Nanobody mutations against a Corynebacterium winged helix protein

The target was a winged helix DNA-binding domain-containing protein from Corynebacterium, or possibly one domain of it.

Target sequence: MEERETQSSEAVSPVSLDRYLHTVPRTKICATLWAAKAIPDRNEMKFSKLQKLTCLSESSLSKQLNFLESVGYVRRFRDYGSSRSKDVVWVSLTEKGTLKYEEYVDALKQLLQSGCGSS

Starting nanobody: QWQLVESGGGLVQAGGSLRLSCTASGFTFSPYIMGWYRQTAGNEREWVAFILSFGLRLYADSVKGRFTISRDNAKNTVYLQMNSLKPEDTAVYYCAAILDVDNQELHWGQGTPVTVSS

Here is the predicted structure of the unmutated complex.
């Protein structure tokens, strides 16, 4: 979206950050999944472990995952146990989410390099 | 109002180690991306290592595997552990705080010189 571009400095480089990821909780979730290789054809992470690692409340994590799932960055699936209390929810990045996270990190590095030039 | 104070620089032999410290005061620490740039004489300042508010660490390729950034929120301090130092690591090291990377709002410390002799 171009609205944020108009608030940037004049004649700014076209490097931009993914707005879906550029919030603390969402970056935190995706970084945690990526670091654990909870990505396609590798691993998954339990919701409870992700909650511990991100230090998010259950409701906050669930809300953020609902959003990330709606934009196609993460997926969840459940292993059903003998009762609801034994269900395990697994989380991973999708292929799209993995690509978008890696692009986000690269964009951060580029902006860090550009920032030091202003001195 | 905002203050970033570096320490820990000095002279060290190649292969040696130094630990830089940067203490932040006069602002709320938690939302900032904190880290280090360095500058050699006659060259542009280059980024070295940064740590996001939630602990994601980023390193320049030239220092990856040798330098480690860390953060102590209780002391409002960011550290750069520099191991296996090389003469090309000789520079003035600047602590930096970045609130909004899109706007490139960047705040600097005074710098701490590091000299690596062979």
């Amino acid at each position: 979206m171009e609205e944020r571009e108009t608030q940037s400095s004049e004649a700014v480089s076209p490097v931009s950050l993914d707005r879906y990821l550029h919030t603390v909780p969402r970056t935190k979730i995706c970084a945690t999944l990526w670091a654990a290789k909870a990505i396609p054809d590798r691993n998954e992470m339990k919701f409870s472990k992700l909650q511990k690692l991100t230090c998010l409340s259950e409701s906050s994590l669930s809300k953020q995952l609902n959003f990330l799932e709606s934009v196609g960055y993460v997926r969840r699936f459940r292993d059903y146990g003998s009762s609801r209390s034994k269900d395990v929810v697994w989380v991973s990045l999708t292929e799209k989410g993995t690509l978008k996270y890696e692009e986000y990190v690269d964009a951060l590095k580029q902006l860090l390099q550009s920032g030091c030039g202003s001195s | 109002q905002w203050q970033l104070v570096e320490s820990g620089g000095g002279l060290v032999q190649a292969g040696g180690s130094l630990r830089l410290s940067c203490t932040a005061s006069g602002f709320t620490f938690s939302p900032y991306i904190m880290g280090w740039y360095r500058q050699t004489a006659g060259n542009e300042r280059e980024w070295v290592a940064f740590i996001l508010s939630f602990g994601l660490r980023l390193y320049a390729d030239s220092v990856k595997g040798r330098f480690t950034i860390s953060r102590d929120n209780a002391k409002n301090t960011v550290y750069l552990q520099m191991n296996s130092l090389k003469p090309e690591d000789t520079a003035v090291y600047y602590c930096a705080a970045i609130l909004d990377v899109d706007n490139q709002e960047l705040h600097w410390g005074q710098g701490t010189p590091v000299t690596v002799s062979s």

The site centered on two helical stretches of the target, around T27 and from L108 to C116. The binder's framework residues Y37 and W47 and its CDR2 residues F50 and L58 met the second stretch, while its F54 reached the first. Numbering is sequential along each chain, not by an antibody scheme. All structures and binding effects here were inferred by computation, not observed.

Step 1. The mutation was V to I at position 101 in CDR3, where valine only grazed target L108 and L111. Owing to this change, the complex was predicted to strengthen, and I101 was carried forward. Isoleucine rested against target L111, so its extra carbon probably helped close a small hydrophobic gap.

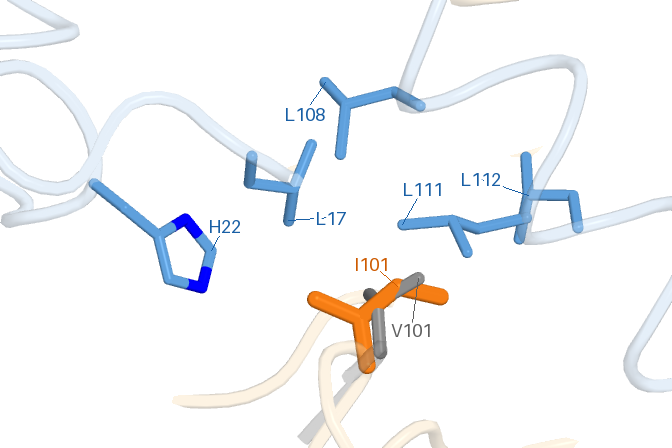
V to I at position 101, with the old side chain gray, the new one orange, and target L17, H22, L108, L111 and L112 blue. These views use one predicted model apiece and draw its polar contacts as dashes; the description keeps to bonds found in a majority of the models.

Step 2. The mutations were F to S at position 29, I to L at 33 and F to D at 54. In CDR1, F29 had no lasting contact and I33 brushed target L108, while F54 lay against target T27 and K28. The set left the nanobody about as good a predicted binder as before and was not kept. The pose shifted, with D54 on target V24 and T27 and L33 skimming target L108 and L111. New contacts between the binder's N-terminus and target Q7 and S8 may have offset those lost at target L111 and Q113.

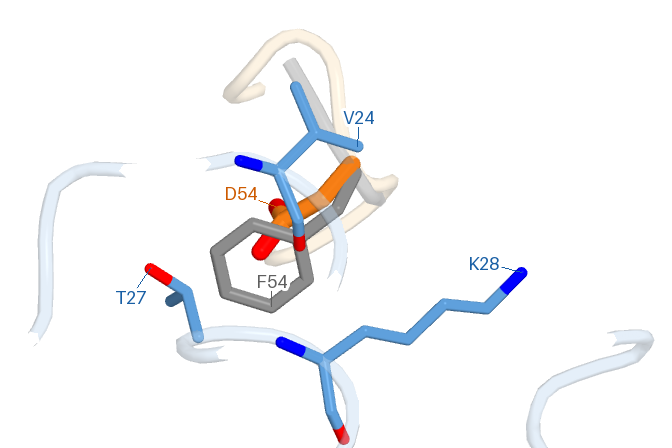
F to D at position 54 near target V24, T27 and K28, with the old binder laid onto the new pose.

Step 3. This step combined L to V at position 58, I to G at 101 and Q to Y at 104. The old residues touched target L108, L111 and S114, respectively. With these engineered in, the target was expected to find the binder a far looser partner, and they were dropped. No reliable pose emerged. Trimming two hydrophobic contacts and loosening CDR3 with glycine were plausible causes, but could not be separated from the tyrosine's effect.

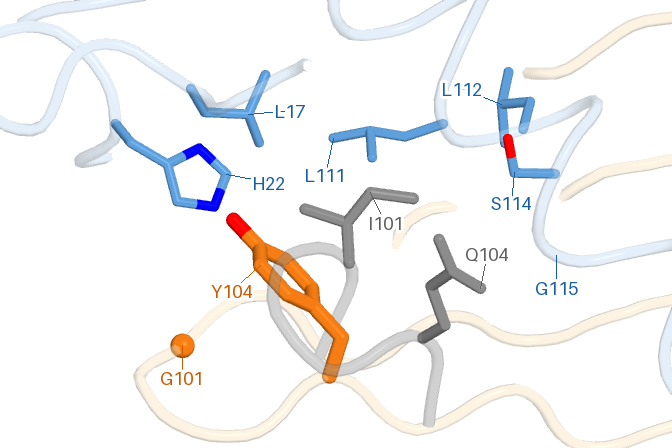
Q to Y at position 104 and I to G at 101, laid onto the earlier pose near target L17, L111 and S114.

Step 4. The mutations were F to D at position 54, R to I at 57 and L to F at 106. F54 met target T27 and K28, R57 had no steady partner, and L106 grazed target G115. Owing to the three, the modelled complex weakened, and they were discarded. D54 touched only target V24, while F106 and Q104 engaged target G115. Trading an aromatic surface for a charge that is costly to bury may have outweighed those gains.

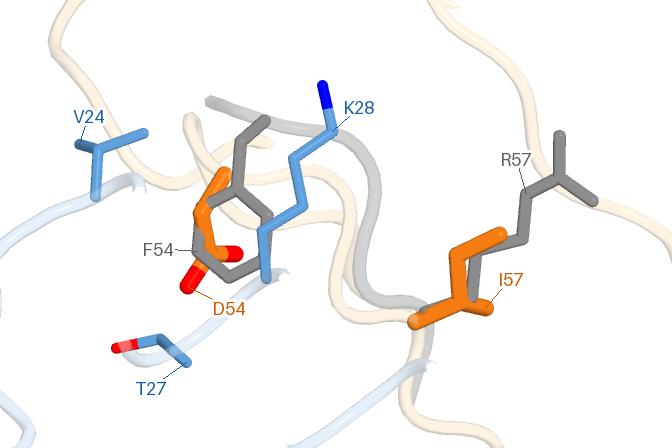
F to D at position 54 and R to I at 57 near target V24, T27 and K28, with the old binder laid onto the new pose.

Step 5. Y to F at position 32 was paired with F to S at 54. Y32 had no persistent contact, and F54 covered target T27 and K28. The pair left the nanobody a stronger predicted binder, and it became the best design so far. In a shifted pose, F32 met target L17 and L108, and S54 met target V24 and T27. Binder R45 gained a salt bridge to target E10 and a backbone hydrogen bond with target C116, though I101 left target L111. Removing the hydroxyl may have let the ring settle among leucines, and the small serine may have allowed the shift. Neither mutation was tested alone.

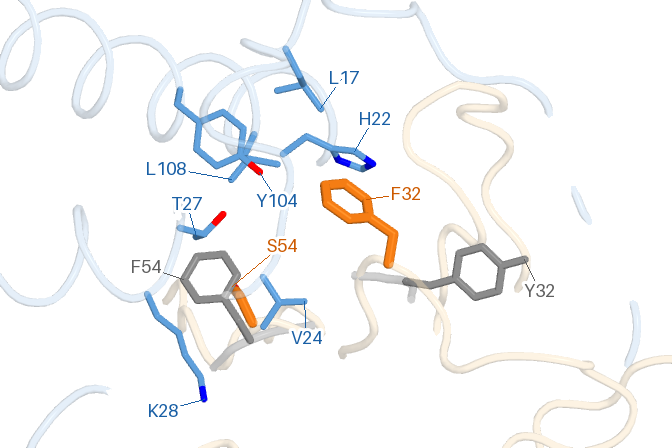
F to S at position 54 and Y to F at 32 near target L17, V24, T27 and L108, with the old binder laid onto the new pose.

Step 6. The mutation was L to F at position 106 in CDR3. Leucine lay against target V12 and shared a backbone hydrogen bond with target E10. With phenylalanine built in, the target was predicted to find the binder a looser partner, so leucine stayed. The ring moved to target L112 and G115 as the pose shifted, parting binder F32 from target L108 and breaking the R45 salt bridge. The larger side chain seemed to gain its packing at the expense of contacts elsewhere.

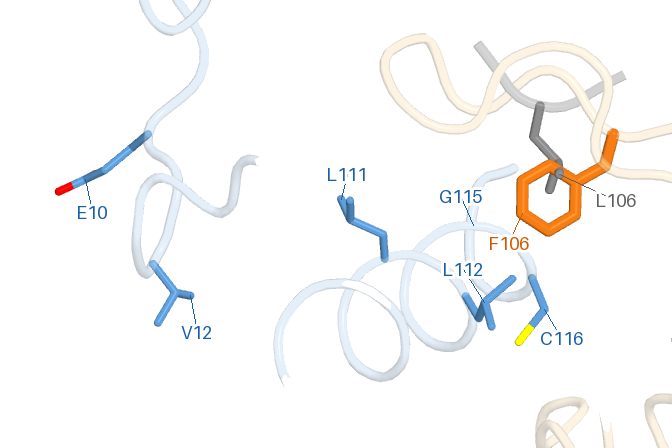
L to F at position 106, with target E10, V12, L112 and G115.

Step 7. N to T at position 103, which had no steady contact, accompanied L to F at 106, where leucine held target E10 and V12. Owing to the pair, the computed complex weakened, and neither was kept. T103 found no partner, F106 met target G115, and the pose shifted with the same losses at F32 and R45. The phenylalanine was the likely cause, given step 6.

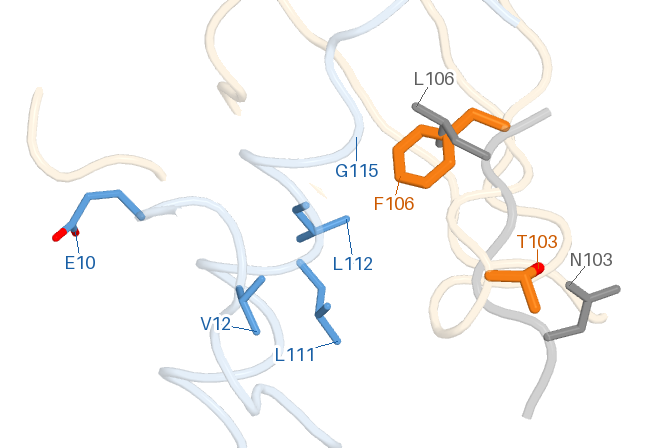
L to F at position 106 and N to T at 103, with target E10, V12 and G115.

Step 8. The mutations were F to S at position 29, S to D at 53 and L to E at 99. F29 and L99 had no regular contact, and S53 in CDR2 brushed target V24. The set left the nanobody a stronger binder in the prediction, and all three were carried forward. D53 sat more fully against target V24, while S29 and E99 found no partners. The contacts explained little of the gain, although the more polar residues may have influenced loop shape.

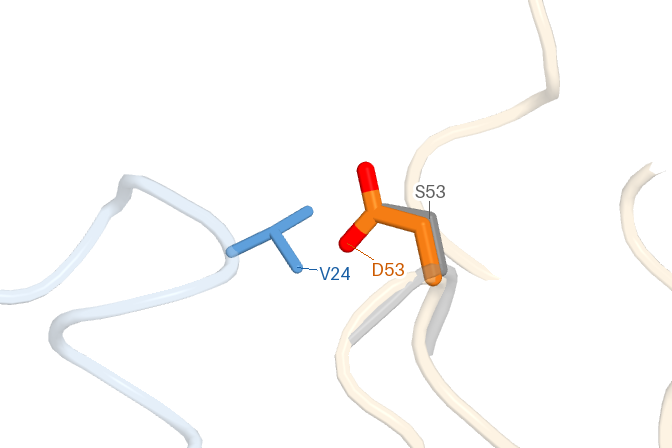
S to D at position 53 beside target V24.

Step 9. D to Y at position 53 came with I to V at 101. D53 touched target V24, and I101 by now lay against target L17 and H22. With both installed, the target was expected to find the binder an essentially unchanged partner, and the best design so far stood. Y53 kept target V24, while V101 kept only target L17. New contacts from binder L52 to target Y104 and binder W108 to target S8 may have compensated.

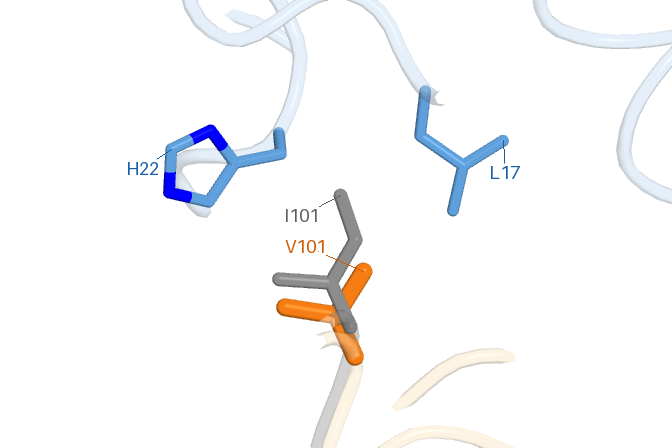
I to V at position 101 beside target L17 and H22.

Step 10. The mutations were S to L at position 54, Q to I at 104 and L to R at 106. S54 touched target V24 and T27, and L106 touched target V12. Q104 met target P14 and L111 and hydrogen-bonded to the backbone of target V15. Owing to these changes, the predicted complex weakened greatly, and they were dropped. In a shifted pose, L54 met target V24 and K28, I104 kept only target L111, and R106 bonded to the backbone of target L111 and L112. Isoleucine cannot replace an amide's hydrogen bond, and binder F32 lost both its leucine partners, so several losses probably added up.

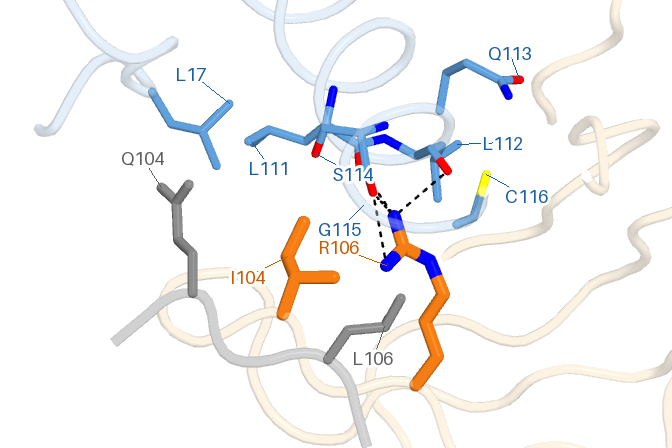
L to R at position 106 and Q to I at 104, with target L17, L111, L112 and G115.

Step 11. I to F at position 33 was paired with H to E at 107. I33 lightly touched target L112, and H107 had no stable contact. The pair left the nanobody a weaker predicted binder and was set aside. F33 spread over target L108, L111 and L112, while E107 made no contact. Binder F32 lost target L17 and binder R45 lost target C116, suggesting that the added bulk disturbed the surrounding fit, though the new charge could also have mattered.

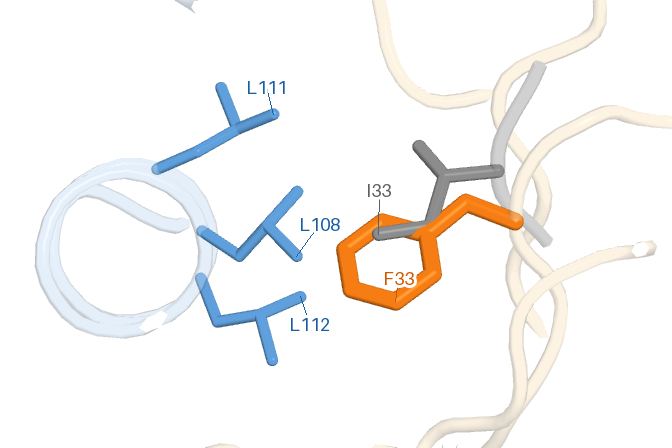
I to F at position 33, with target L108, L111 and L112.

Step 12. The mutations were F to M at position 50, S to L at 54 and I to Y at 101. F50 rested on target L112, S54 on target V24 and T27, and I101 on target L17 and H22. With these engineered in, the target was predicted to find the binder a much looser partner, and none was kept. The complex could not be modelled with confidence, so crowding by the larger residues at 54 and 101 remained a guess.

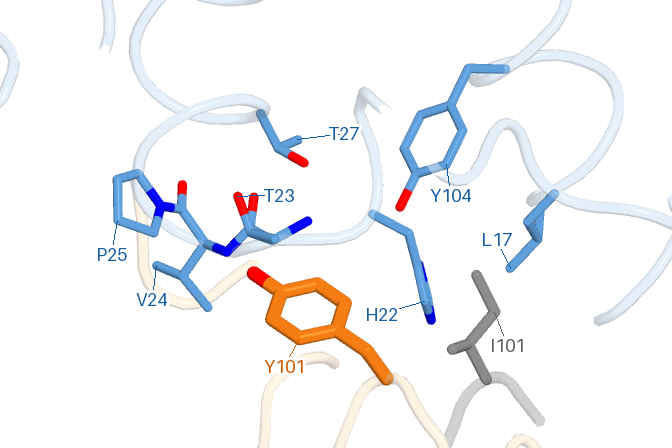
I to Y at position 101, with target L17, H22, V24 and Y104.

Step 13. Three CDR2 leucines changed: L to I at position 52, L to F at 56 and L to I at 58. L52 and L58 touched target L108, and L56 touched target T27. Owing to these mutations, the modelled complex weakened sharply, and the leucines stayed. Yet both isoleucines kept target L108, and F56 extended to target A31, Y101, V105 and L108. These broader contacts did not explain the result. Strain from the ring or the beta-branched side chains was one possibility.

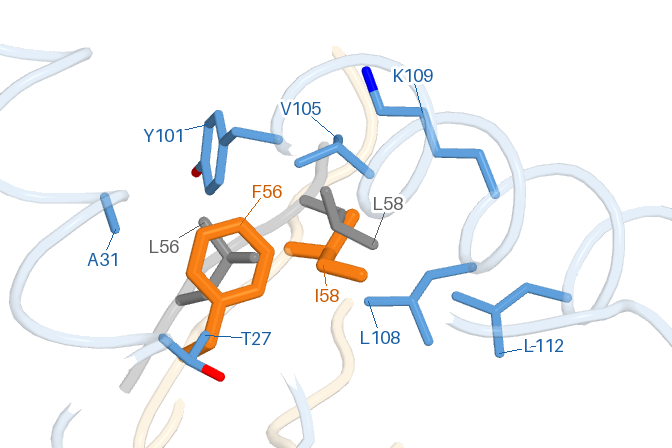
L to F at position 56 and L to I at 58, with target T27, A31, Y101, V105, L108 and K109.

Step 14. The mutation was L to N at position 56, where leucine lay against target T27. It left the nanobody a far weaker predicted binder and was discarded. Asparagine only skimmed target T27, A31 and Y101, and binder W47 lost target K109. Because the two side chains are fairly similar in shape, the likely problem was a polar amide in a largely nonpolar patch.

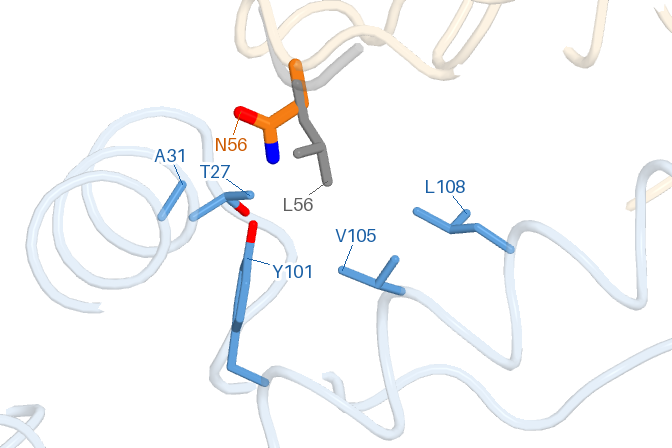
L to N at position 56, with target T27, A31, Y101, V105 and L108.

Step 15. The mutations were F to Y at position 50, Q to I at 104 and H to Q at 107. F50 touched target L112, Q104 engaged target P14, V15 and L111, and H107 had no steady partner. With all three in place, the target was expected to find the binder a far looser partner, and they were dropped. There was no dependable pose to interpret. As in step 10, removing the glutamine's hydrogen bond was a candidate cause, but so was the added hydroxyl at 50.

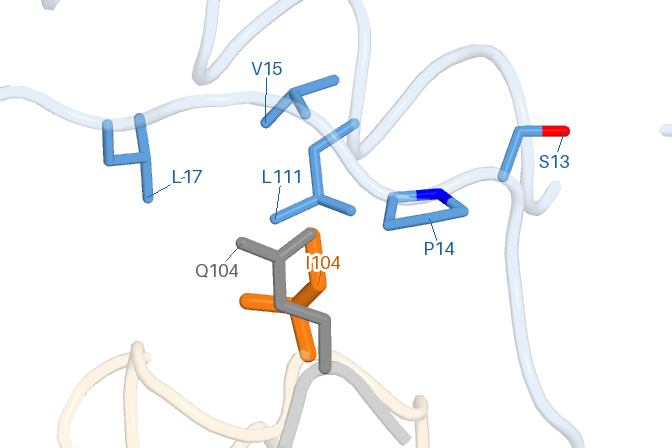
Q to I at position 104, laid onto the earlier pose near target P14, V15 and L111.

Step 16. This step combined F to P at position 50, S to I at 54 and L to V at 106. F50 met target L112, S54 target V24 and T27, and L106 target V12. Owing to the set, the computed complex weakened greatly, and the best design so far was retained. P50 still touched target L112, I54 added target H22 and T23, and V106 merely brushed target G115. Binder Y37 and R45 lost packing against target G115 and C116, respectively. Proline may have distorted its strand, or the bulkier residue at 54 and shorter one at 106 may have spoiled the fit.

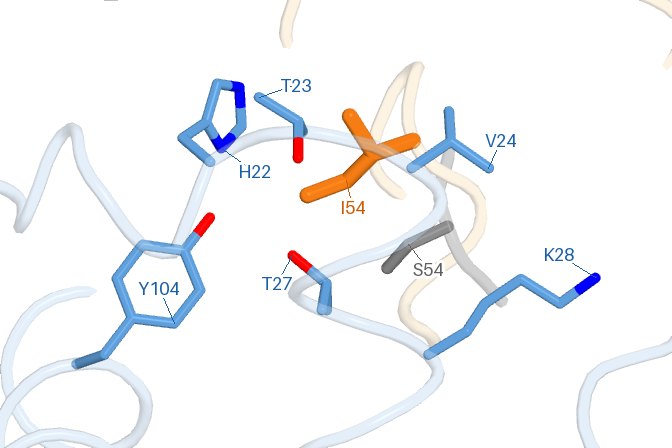
S to I at position 54, with target H22, T23, V24 and T27.

Step 17. I to W at position 33 came with I to L at 101. I33 grazed target L112, and I101 touched target L17 and H22. The pair left the nanobody a much weaker binder in the model and was not kept. L101 preserved both contacts and W33 covered target L108, L111 and L112, but the pose shifted and binder F32 lost target L17 and L108. The resemblance to step 11 suggested that a large ring at 33 competed with its neighbor.

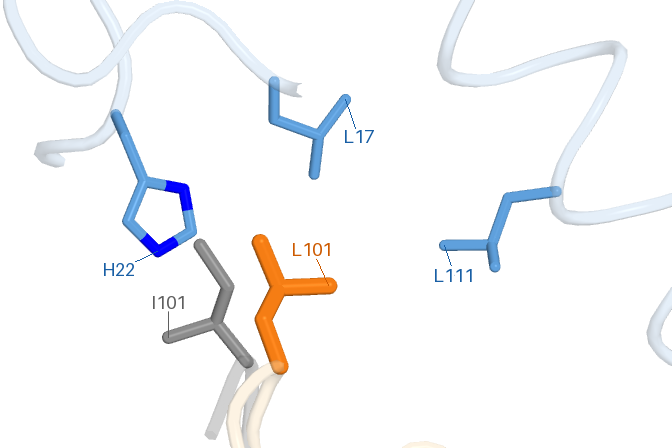
I to L at position 101 near target L17, H22 and L111, with the old binder laid onto the new pose.

Step 18. The mutations were F to S at position 50, D to Y at 53 and L to F at 106. The old residues touched target L112, V24 and V12, respectively. With these built in, the target was predicted to find the binder a roughly unchanged partner, and they were not adopted. S50 and Y53 kept the same partners, F106 moved to target L111, L112 and G115, and binder W47 lost target K109 and C116. The small serine may have made room near target L112 for a ring that had been unfavorable in step 6, though this was not isolated.

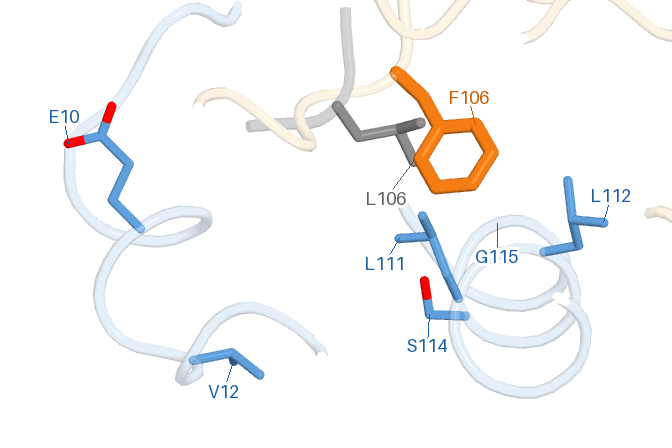
L to F at position 106, with target V12, L111, L112 and G115.

The best design overall came from step 8: QWQLVESGGGLVQAGGSLRLSCTASGFTSSPFIMGWYRQTAGNEREWVAFILDSGLRLYADSVKGRFTISRDNAKNTVYLQMNSLKPEDTAVYYCAAIEDIDNQELHWGQGTPVTVSS

It carried S29, F32, D53, S54, E99 and I101 in place of the starting residues. It was predicted to bind far better than the start, with moderate confidence in the modelled interface.

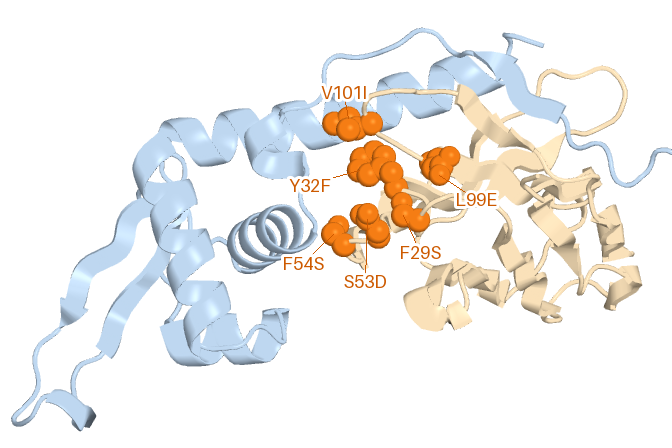
The final complex, with the target pale blue, the binder pale orange and the side chains that differ from the start as orange spheres.

The predictions favored a binder that covered target L108, L111 and L112 with nonpolar side chains, supplied by F32, Y37, W47, F50, L52, L58 and I98, while its Y37 and R45 hydrogen-bonded to the target backbone near the end of that helix. Single mutations supported leucine over asparagine at binder position 56, leucine over phenylalanine at 106 and, in the starting design, isoleucine over valine at 101. Combined mutations pointed less firmly to phenylalanine at 32 against target L17 and L108, a small serine at 54 against target V24 and T27, and glutamine at 104 to reach the backbone of target V15. Binder position 53 tolerated aspartate or tyrosine, and 50 tolerated serine in one combination. The predictions disfavored designs with aromatic rings at binder positions 33 or 56, leucine or isoleucine at 54, glycine or tyrosine at 101, or isoleucine or tyrosine at 104, although each came with other changes. Overall, they favored side chains that fitted without displacing their neighbors over those that simply touched more of the target.